Client: Which surface of the target does this minibinder cover?

Consultant: It lies across strands of a DUF4440 domain-containing protein from Flavobacteriales, where nonpolar patches sit among serines and charged side chains. All structures and binding changes discussed here come from computation, not measurement.

Client: The target sequence is: MNRCFLLFFVLLAVSCSENATGISSKNADSAKIIESINVVRTKFNDSIRILNQRNIWGDLSGRKTLTFTDDFVTFKGNVDFIKVDRDQYDVMGKAVSGKNKVSLSGVIRRVSDKHLNFEGRISQVINGKKFVRTRRTTFMDEGKGKFWRLQNKVNGEGFVEYIDIYY

The 71-residue binder starts as: SAARILIPVAANLPNPSPEYWKRFLKEIKKLSKEELQEIIDEMKDDPFMYDLDSPAAQLALKALKKAIEEQ

This is the structural model for those sequences.
């Protein structure tokens, strides 16, 4: 008979031991009650965490079409949205057409029906010319179709181009 | 997988929140040594996706290498 259970509430040692005399049995019952309380507390905390992660706006999880358009070329690829928190997504995408390519990697936070705030890297090579965007920017639904359009539209040479995420 | 997207994102985020960085460290611990090494190799082989000299990429590389060492 392990007499340690007589004198202590033994959180650490309660699981070590099997049934014993009445005092050890009382300690085992106390350990069961405490573990039951801990299970309930854990379930409640998990429920609160899940509620705090609910989106305010519609869900964007999944694979979407990514397009690049300028005066000379249009091509497409994919961008993946992985939900990580309330209205927040890790995103990674690439579009390639021959030697032309665009990549997008960063975090998107949906802040309205029409606005996706982006932080990360957008890299492109178009007709041999490299351009990289690392400033915080926005993709906006301009009401021109089912897509969010990058609001930093002018490239390093002063030409307008479009990078769009279709929904 | 979520880790395959999380790591490129982390390598390109110059100012991640502490909560973001904690999640990143937690997720890379779930990967095998082989998976971690494959990702490191991909980062080194793709200068279009990564600026390997950037502080963000270097911090991500250090974390990946440390995760390999701890296995």
């Amino acid at each position: 008979m392990n007499r340690c259970f007589l004198l202590f509430f033994v959180l650490l040692a309660v699981s070590c031991s099997e049934n014993a005399t009445g005092i050890s049995s009382k300690n085992a019952d106390s350990a069961k009650i405490i573990e039951s309380i801990n299970v309930v507390r854990t379930k409640f905390n998990d429920s609160i965490r899940i509620l705090n992660q609910r989106n305010i706006w519609g869900d964007l999880s999944g694979r979407k079409t990514l397009t690049f358009t300028d005066d000379f070329v249009t091509f497409k690829g994919n961008v993946d949205f992985i939900k990580v928190d309330r209205d927040q997504y890790d995103v990674m995408g690439k579009a390639v057409s021959g030697k032309n390519k665009v990549s997008l990697s960063g975090v998107i936070r949906r802040v309205s029906d029409k606005h996706l705030n982006f932080e990360g890297r957008i890299s492109q090579v178009i007709n041999g010319k490299k351009f990289v965007r690392t400033r915080r920017t926005t993709f906006m639904d301009e009401g021109k179709g089912k897509f969010w359009r990058l609001q930093n539209k002018v490239n390093g040479e002063g030409f307008v181009e479009y990078i769009d995420i279709y929904y | 997988s979520a880790a395959r997207i999380l790591i490129p994102v982390a390598a390109n985020l110059p100012n991640p929140s502490p909560e973001y960085w904690k999640r990143f460290l937690k997720e890379i611990k779930k990967l095998s040594k082989e998976e971690l090494q494959e990702i490191i190799d991909e980062m080194k082989d793709d200068p279009f996706m990564y600026d390997l000299d950037s502080p963000a990429a270097q911090l991500a590389l250090k974390a990946l290498k440390k995760a390999i060492e701890e296995q």

Each step is compared with the reference, the best design so far. What comes of changing binder alanine 2 to glycine, leucine 13 to valine and proline 14 to alanine? Ala2, in helix 1, grazes target Ile82. In the following loop, Leu13 rests on target Val107 and Glu119, and Pro14 skims Glu119.

Consultant: The combination is predicted to be strongly deleterious, with no reliable bound arrangement. Glycine may loosen the helix and valine may lack reach, but their effects cannot be separated.

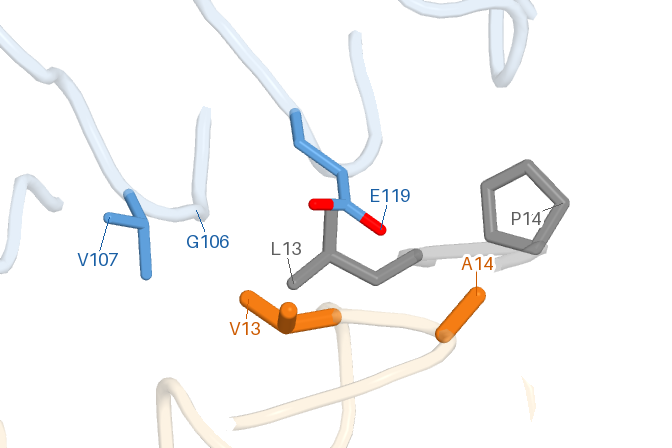
Leucine 13 to valine and proline 14 to alanine near target Val107 and Glu119, with old side chains gray, new ones orange and target residues blue. Here and below, any dashes link polar atoms that lie close in one sampled model; the description keeps to bonds found in a majority of the models.

Client: What about isoleucine 5 to tyrosine with phenylalanine 48 to serine? In helix 1, Ile5 touches target Asp80, Ile82, Asp90 and Met92. The loop residue Phe48 covers target Lys101 to Ser103 and Ser123 to Val125, with a backbone hydrogen bond to Ser123.

Consultant: A strongly deleterious effect is predicted, and the binder cannot be placed with confidence. Tyrosine may be too bulky, or serine may give up the ring's packing without compensation.

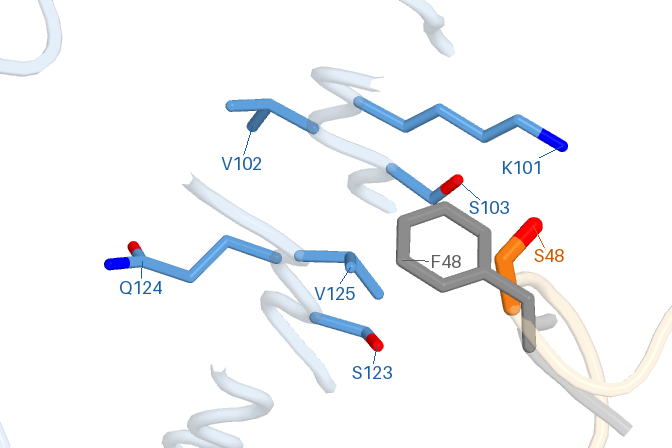
Phenylalanine 48 to serine beside target Lys101, Ser123 and Val125.

Client: And leucine 13 to methionine alone, where the loop meets target Val107 and Glu119?

Consultant: That mutation is predicted to be deleterious. Methionine reaches the same residues, so the contacts do not explain it; its more flexible chain may cost more to hold still.

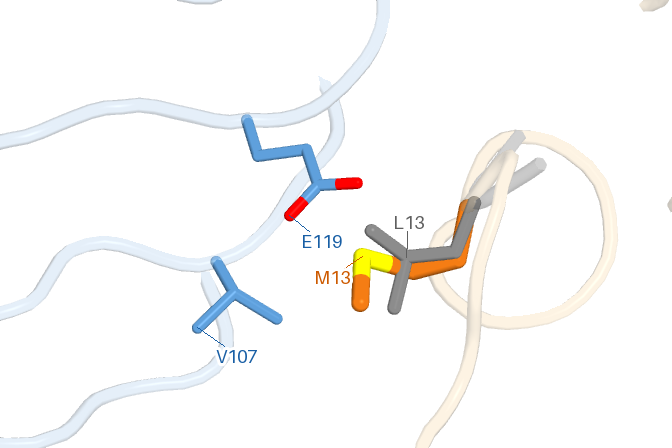
Leucine 13 to methionine beside target Val107 and Glu119.

Client: Suppose isoleucine 5 to valine accompanies phenylalanine 48 to aspartate, changing the residues over target Ile82 and Met92 and over Lys101 and Val125, respectively?

Consultant: The pair is predicted to be neutral and is not kept. Val5 trades target Asp80 for Val91. Asp48 retains the backbone bond to Ser123 and forms a salt bridge with Lys101, while binder Pro47 gains a backbone bond to target Lys130. Charge pairing plausibly offsets the lost aromatic packing.

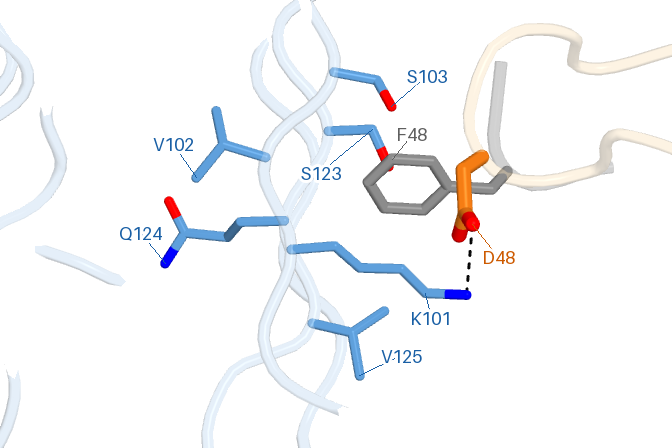
Phenylalanine 48 to aspartate near target Lys101, Ser103 and Ser123.

Client: How does isoleucine 5 to valine fare by itself, on the patch around target Ile82 and Met92?

Consultant: It too is predicted to be neutral, so the reference stands. Valine touches target Ile82, Asp90, Val91 and Met92, suggesting that a smaller branched, nonpolar side chain suffices.

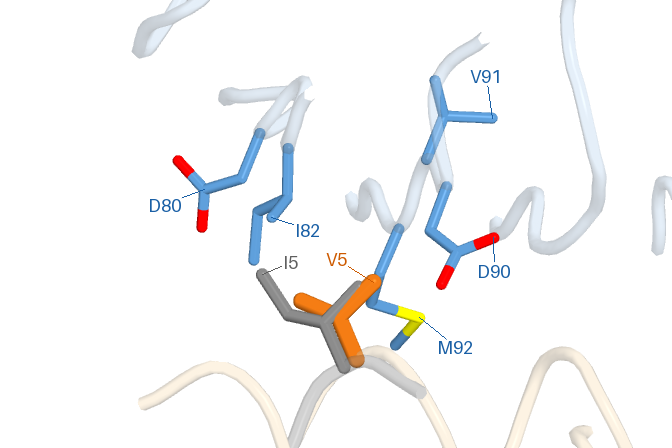
Isoleucine 5 to valine among target Asp80, Ile82, Asp90, Val91 and Met92.

Client: Consider valine 9 to alanine, phenylalanine 48 to aspartate and methionine 49 to valine. Val9, in helix 1, sits against target Asp90 and Gly106. In the loop, Phe48 covers the area around target Lys101, and Met49 touches target Met92.

Consultant: Together they are predicted to be strongly deleterious, leaving no dependable pose. Since Asp48 is tolerated in an earlier pairing, suspicion falls on the shortened side chains at 9 and 49, though neither is isolated.

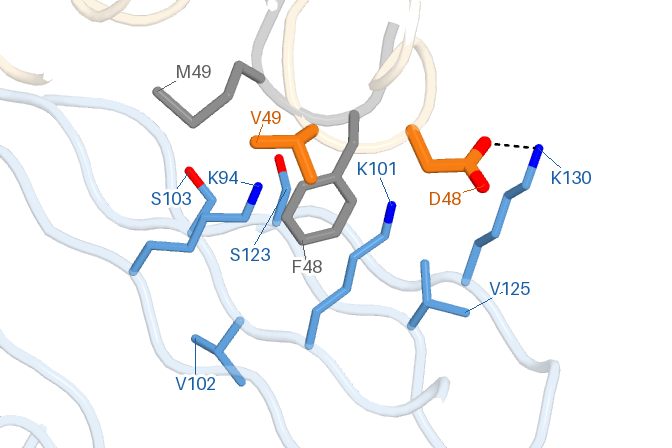
Phenylalanine 48 to aspartate and methionine 49 to valine near target Lys94, Lys101 and Ser103.

Client: Binder Tyr20, in helix 2, only brushes target Gln88, Asp90 and Val107. What does tyrosine 20 to glutamate do?

Consultant: It is predicted to be strongly deleterious, and no convincing complex emerges. Glutamate would bring negative charge near target Asp90, and the lost ring may also support the binder's own fold.

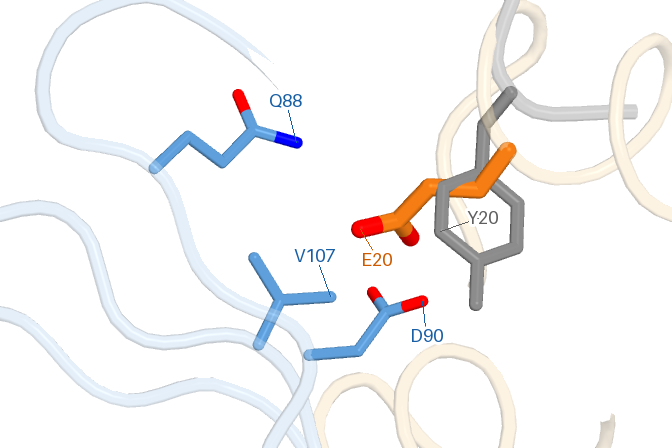
Tyrosine 20 to glutamate, laid onto the earlier design's pose, near target Gln88, Asp90 and Val107.

Client: And tyrosine 50 to tryptophan, at a loop position in light contact with target Arg121?

Consultant: The prediction is again strongly deleterious, with the binder's placement uncertain. So faint a contact explains little, but the larger ring may distort the loop.

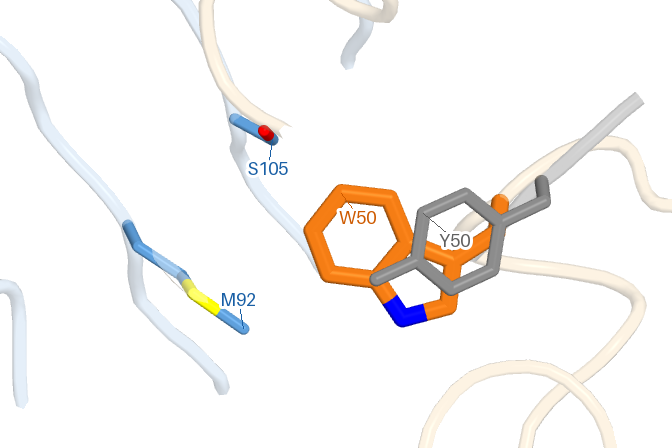
Tyrosine 50 to tryptophan near target Met92 and Ser105.

Client: What happens with valine 9 to methionine, where helix 1 meets target Asp90 and Gly106?

Consultant: This is predicted to be beneficial and becomes the reference. Met9 keeps both partners. Elsewhere, binder Asn12 and Met49 gain contact with target Ser105 and Ser103, respectively, and binder Asp51 forms a salt bridge with Arg121. Binder Pro8 leaves Met92, and Leu13 leaves Val107. The gain may reflect a resettling of the interface more than side-chain size itself.

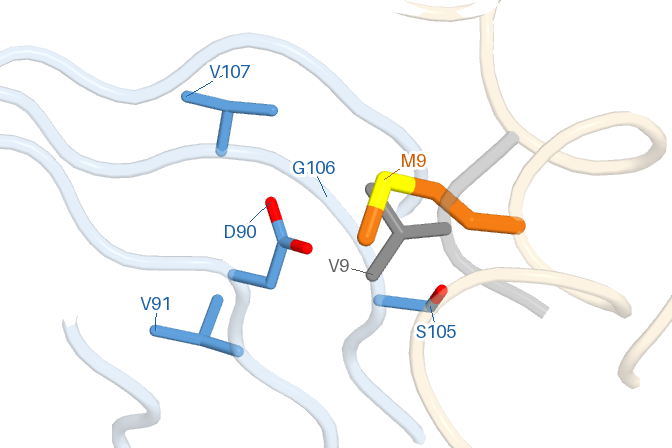
Valine 9 to methionine near target Asp90, Ser105 and Gly106.

Client: On that background, take proline 8 to alanine, methionine 9 to threonine and phenylalanine 48 to aspartate. Pro8, in helix 1, now has no stable partner, Met9 touches target Asp90 and Gly106, and Phe48 lies over Lys101 and Ser123 to Val125.

Consultant: The step is predicted to be beneficial, and all three mutations carry forward. Ala8 touches target Met92, and the backbones of Ala8 and Thr9 hydrogen-bond to Ser105. Thr9 also bonds to the Gly106 backbone, and Asp48 pairs with Lys101. Binder Leu13 regains Val107, while Asp51 loses its salt bridge. Removing proline may regularize the helix as the hydroxyl engages the strand, but no single mutation can take the credit.

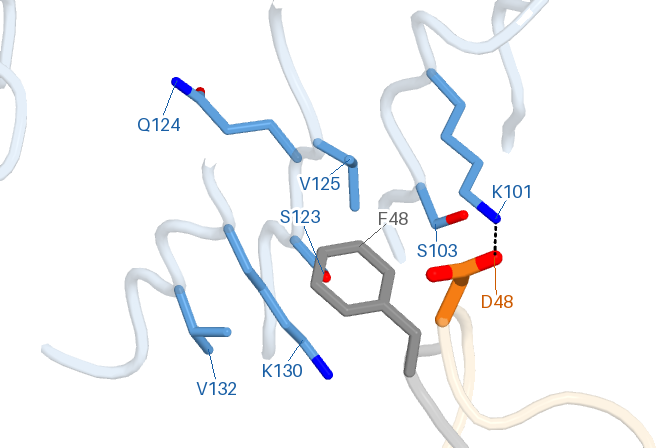
Phenylalanine 48 to aspartate near target Lys101, Ser123 and Lys130.

Client: What of leucine 13 to methionine, proline 47 to aspartate and alanine 56 to asparagine? Leu13 contacts target Val107 and Glu119, the loop's Pro47 grazes Arg121 and Lys130, and Ala56 in helix 4 has no lasting target contact.

Consultant: The net effect is predicted to be neutral, so none is kept. Met13 holds only Val107, the Asp47 backbone bonds to Lys130, and Asn56 finds no steady partner. Binder Tyr20 and Asp48 gain a hydrogen bond to target Asp90 and a salt bridge to Lys130, respectively, but Thr9 loses its Ser105 bond. Gains and losses may cancel.

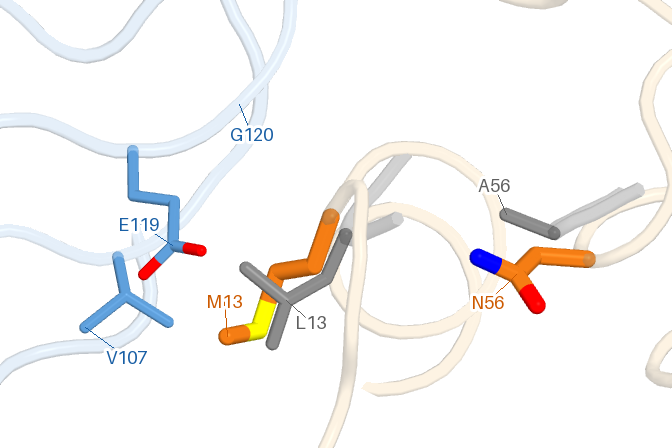
Leucine 13 to methionine and alanine 56 to asparagine, with target Val107, Glu119 and Gly120.

Client: How about leucine 6 to alanine with isoleucine 28 to leucine? Leu6 in helix 1 just reaches target Asp90, while Ile28 in helix 2 makes no consistent target contact.

Consultant: They are predicted to be deleterious. The new residues have much the same contacts, but binder Thr9 loses its backbone bond to target Ser105. Altered packing within the binder might shift helix 1.

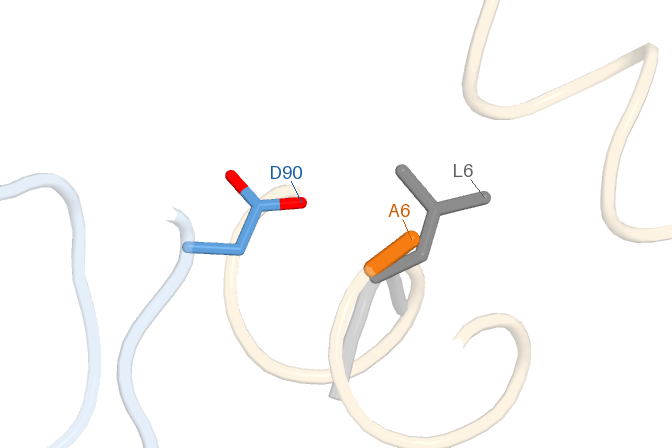
Leucine 6 to alanine beside target Asp90.

Client: Suppose leucine 6 to alanine comes with leucine 13 to methionine and proline 47 to aspartate instead. Leu6 skims target Asp90, Leu13 rests on Val107 and Glu119, and Pro47 brushes Arg121 and Lys130.

Consultant: A neutral result is predicted, and the reference stays. Ala6 and Met13 keep those partners, and the Asp47 backbone bonds to Arg121 and Lys130. Binder Tyr20 gains target Val107 and a hydrogen bond to Arg109, while Thr9 loses its Ser105 bond. The added bonds may offset a cost from methionine.

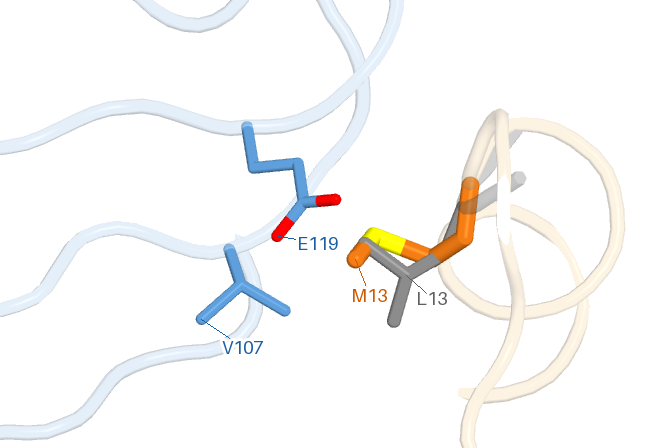
Leucine 13 to methionine against target Val107 and Glu119.

Client: What does leucine 13 to alanine do at that same contact with target Val107 and Glu119?

Consultant: It is predicted to be strongly deleterious. Ala13 has no persistent hold on the target, and binder Thr9 loses its bond to Ser105. Leucine seems to supply the reach and shape that this patch needs.

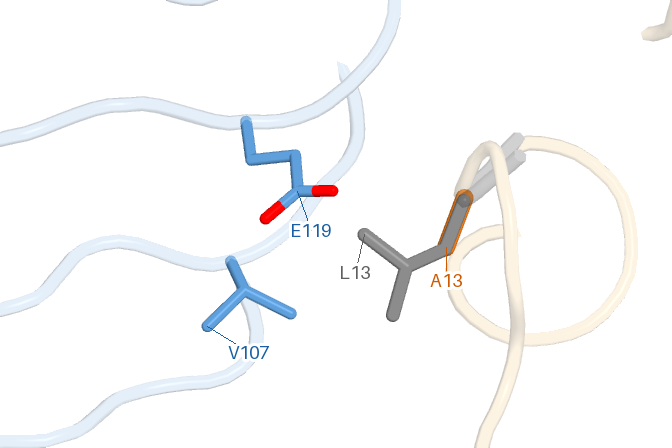
Leucine 13 to alanine near target Val107 and Glu119.

Client: And isoleucine 5 to lysine with alanine 8 to glutamate? Ile5 covers target Asp80, Ile82 and Asp90 to Met92; Ala8 touches Met92 and bonds through its backbone to Ser105.

Consultant: Strongly deleterious is the prediction, without a credible bound pose. Despite the nearby aspartates, burying charges against target Ile82 and Met92 is probably costly, though either mutation could be responsible.

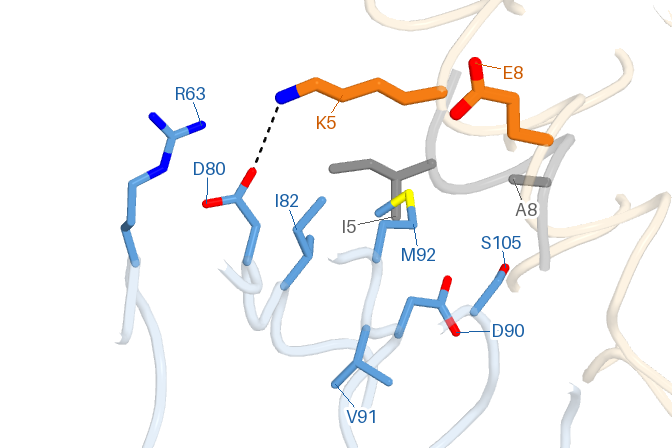
Isoleucine 5 to lysine and alanine 8 to glutamate near target Ile82, Met92 and Ser105.

Client: Consider arginine 4 to methionine, asparagine 12 to leucine and aspartate 48 to leucine. In helix 1, Arg4 grazes target Met92, while Asn12 hydrogen-bonds to Ser105 and touches Arg121. Asp48 pairs with target Lys101 and has a backbone bond to Ser123.

Consultant: This set is predicted to be strongly deleterious, and no binding position can be trusted. Leucine can reproduce neither the side-chain hydrogen bond nor the salt bridge, which may explain the loss.

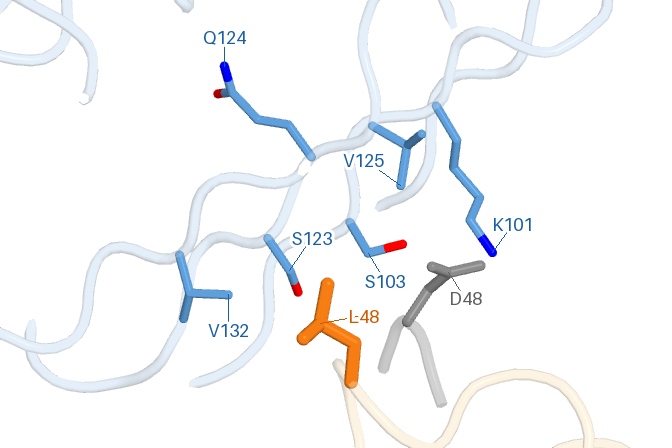
Aspartate 48 to leucine near target Lys101, Ser123 and Val125.

Client: What about leucine 6 to arginine with threonine 9 to serine? Leu6 lightly touches target Asp90, while Thr9 sits against Asp90 and Gly106 and bonds to Ser105 and Gly106.

Consultant: The pair is predicted to be beneficial and enters the reference. Arg6 forms a salt bridge with target Asp90 and a hydrogen bond to the Lys83 backbone. Ser9 keeps threonine's contacts and adds a hydrogen bond to Asp90. Binder Tyr20 also bonds to Asp90 and settles against Val107, although Asn12 and Asp48 lose their bonds to Ser105 and Ser123. Surrounding Asp90 with complementary partners is the likely advantage, with the two contributions unresolved.

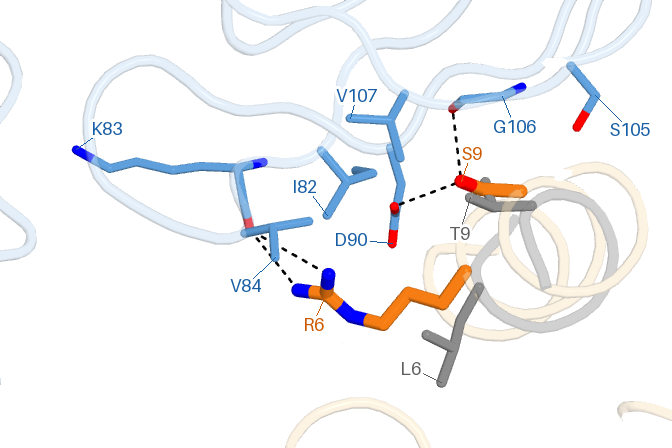
Leucine 6 to arginine and threonine 9 to serine near target Lys83, Asp90, Ser105 and Gly106.

Client: And aspartate 51 to proline, at a loop position that now only skims target Arg121?

Consultant: That is predicted to be neutral and is not retained. Pro51 rests against Arg121, but the closer contact apparently adds little.

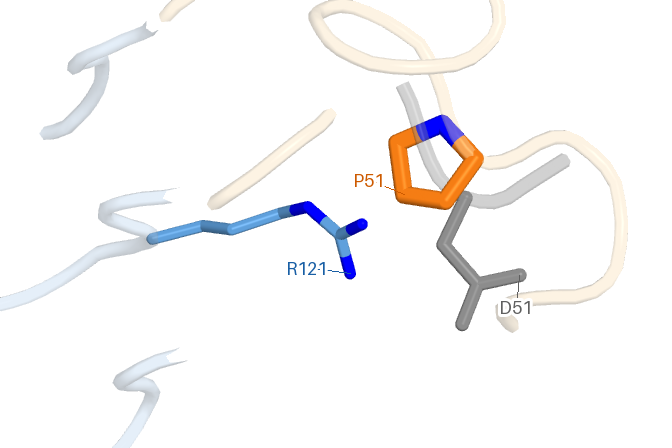
Aspartate 51 to proline beside target Arg121.

Client: Which design comes out best overall?

Consultant: It carries leucine 6 to arginine, proline 8 to alanine, valine 9 to serine and phenylalanine 48 to aspartate. Its predicted binding is far better than the starting design's, and its interface is modelled with confidence. The sequence is: SAARIRIASAANLPNPSPEYWKRFLKEIKKLSKEELQEIIDEMKDDPDMYDLDSPAAQLALKALKKAIEEQ

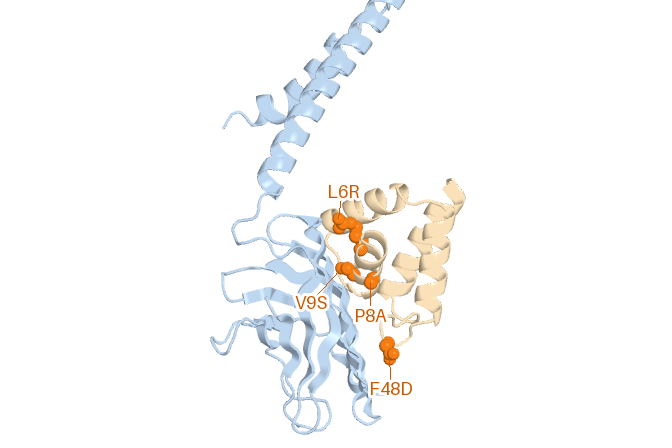
The whole final complex, with the target pale blue, the binder pale orange and side chains that differ from the start as orange spheres.

Client: So what does this target want from a binder?

Consultant: The predictions favor a helix that combines nonpolar packing with polar bonds to the strands. That means isoleucine or valine at binder position 5 over target Ile82 and Met92, with a small alanine at 8. Binder Arg6, Ser9 and Tyr20 surround target Asp90, Ser9 also engages Ser105 and Gly106, and Asn12 lies against Ser105 and Arg121. In the loops, they favor leucine at 13 against target Val107 and Glu119. The best design also has Met49 reaching target Met92 and Asp48 pairing with Lys101, although aspartate has no demonstrated advantage alone.

The clearest things to avoid are alanine at 13, glutamate at 20 and tryptophan at 50, with methionine at 13 a lesser liability. Combined mutations also caution against charges at 5 and 8, tyrosine at 5 alongside serine at 48, and leucines in place of the polar residues at 12 and 48.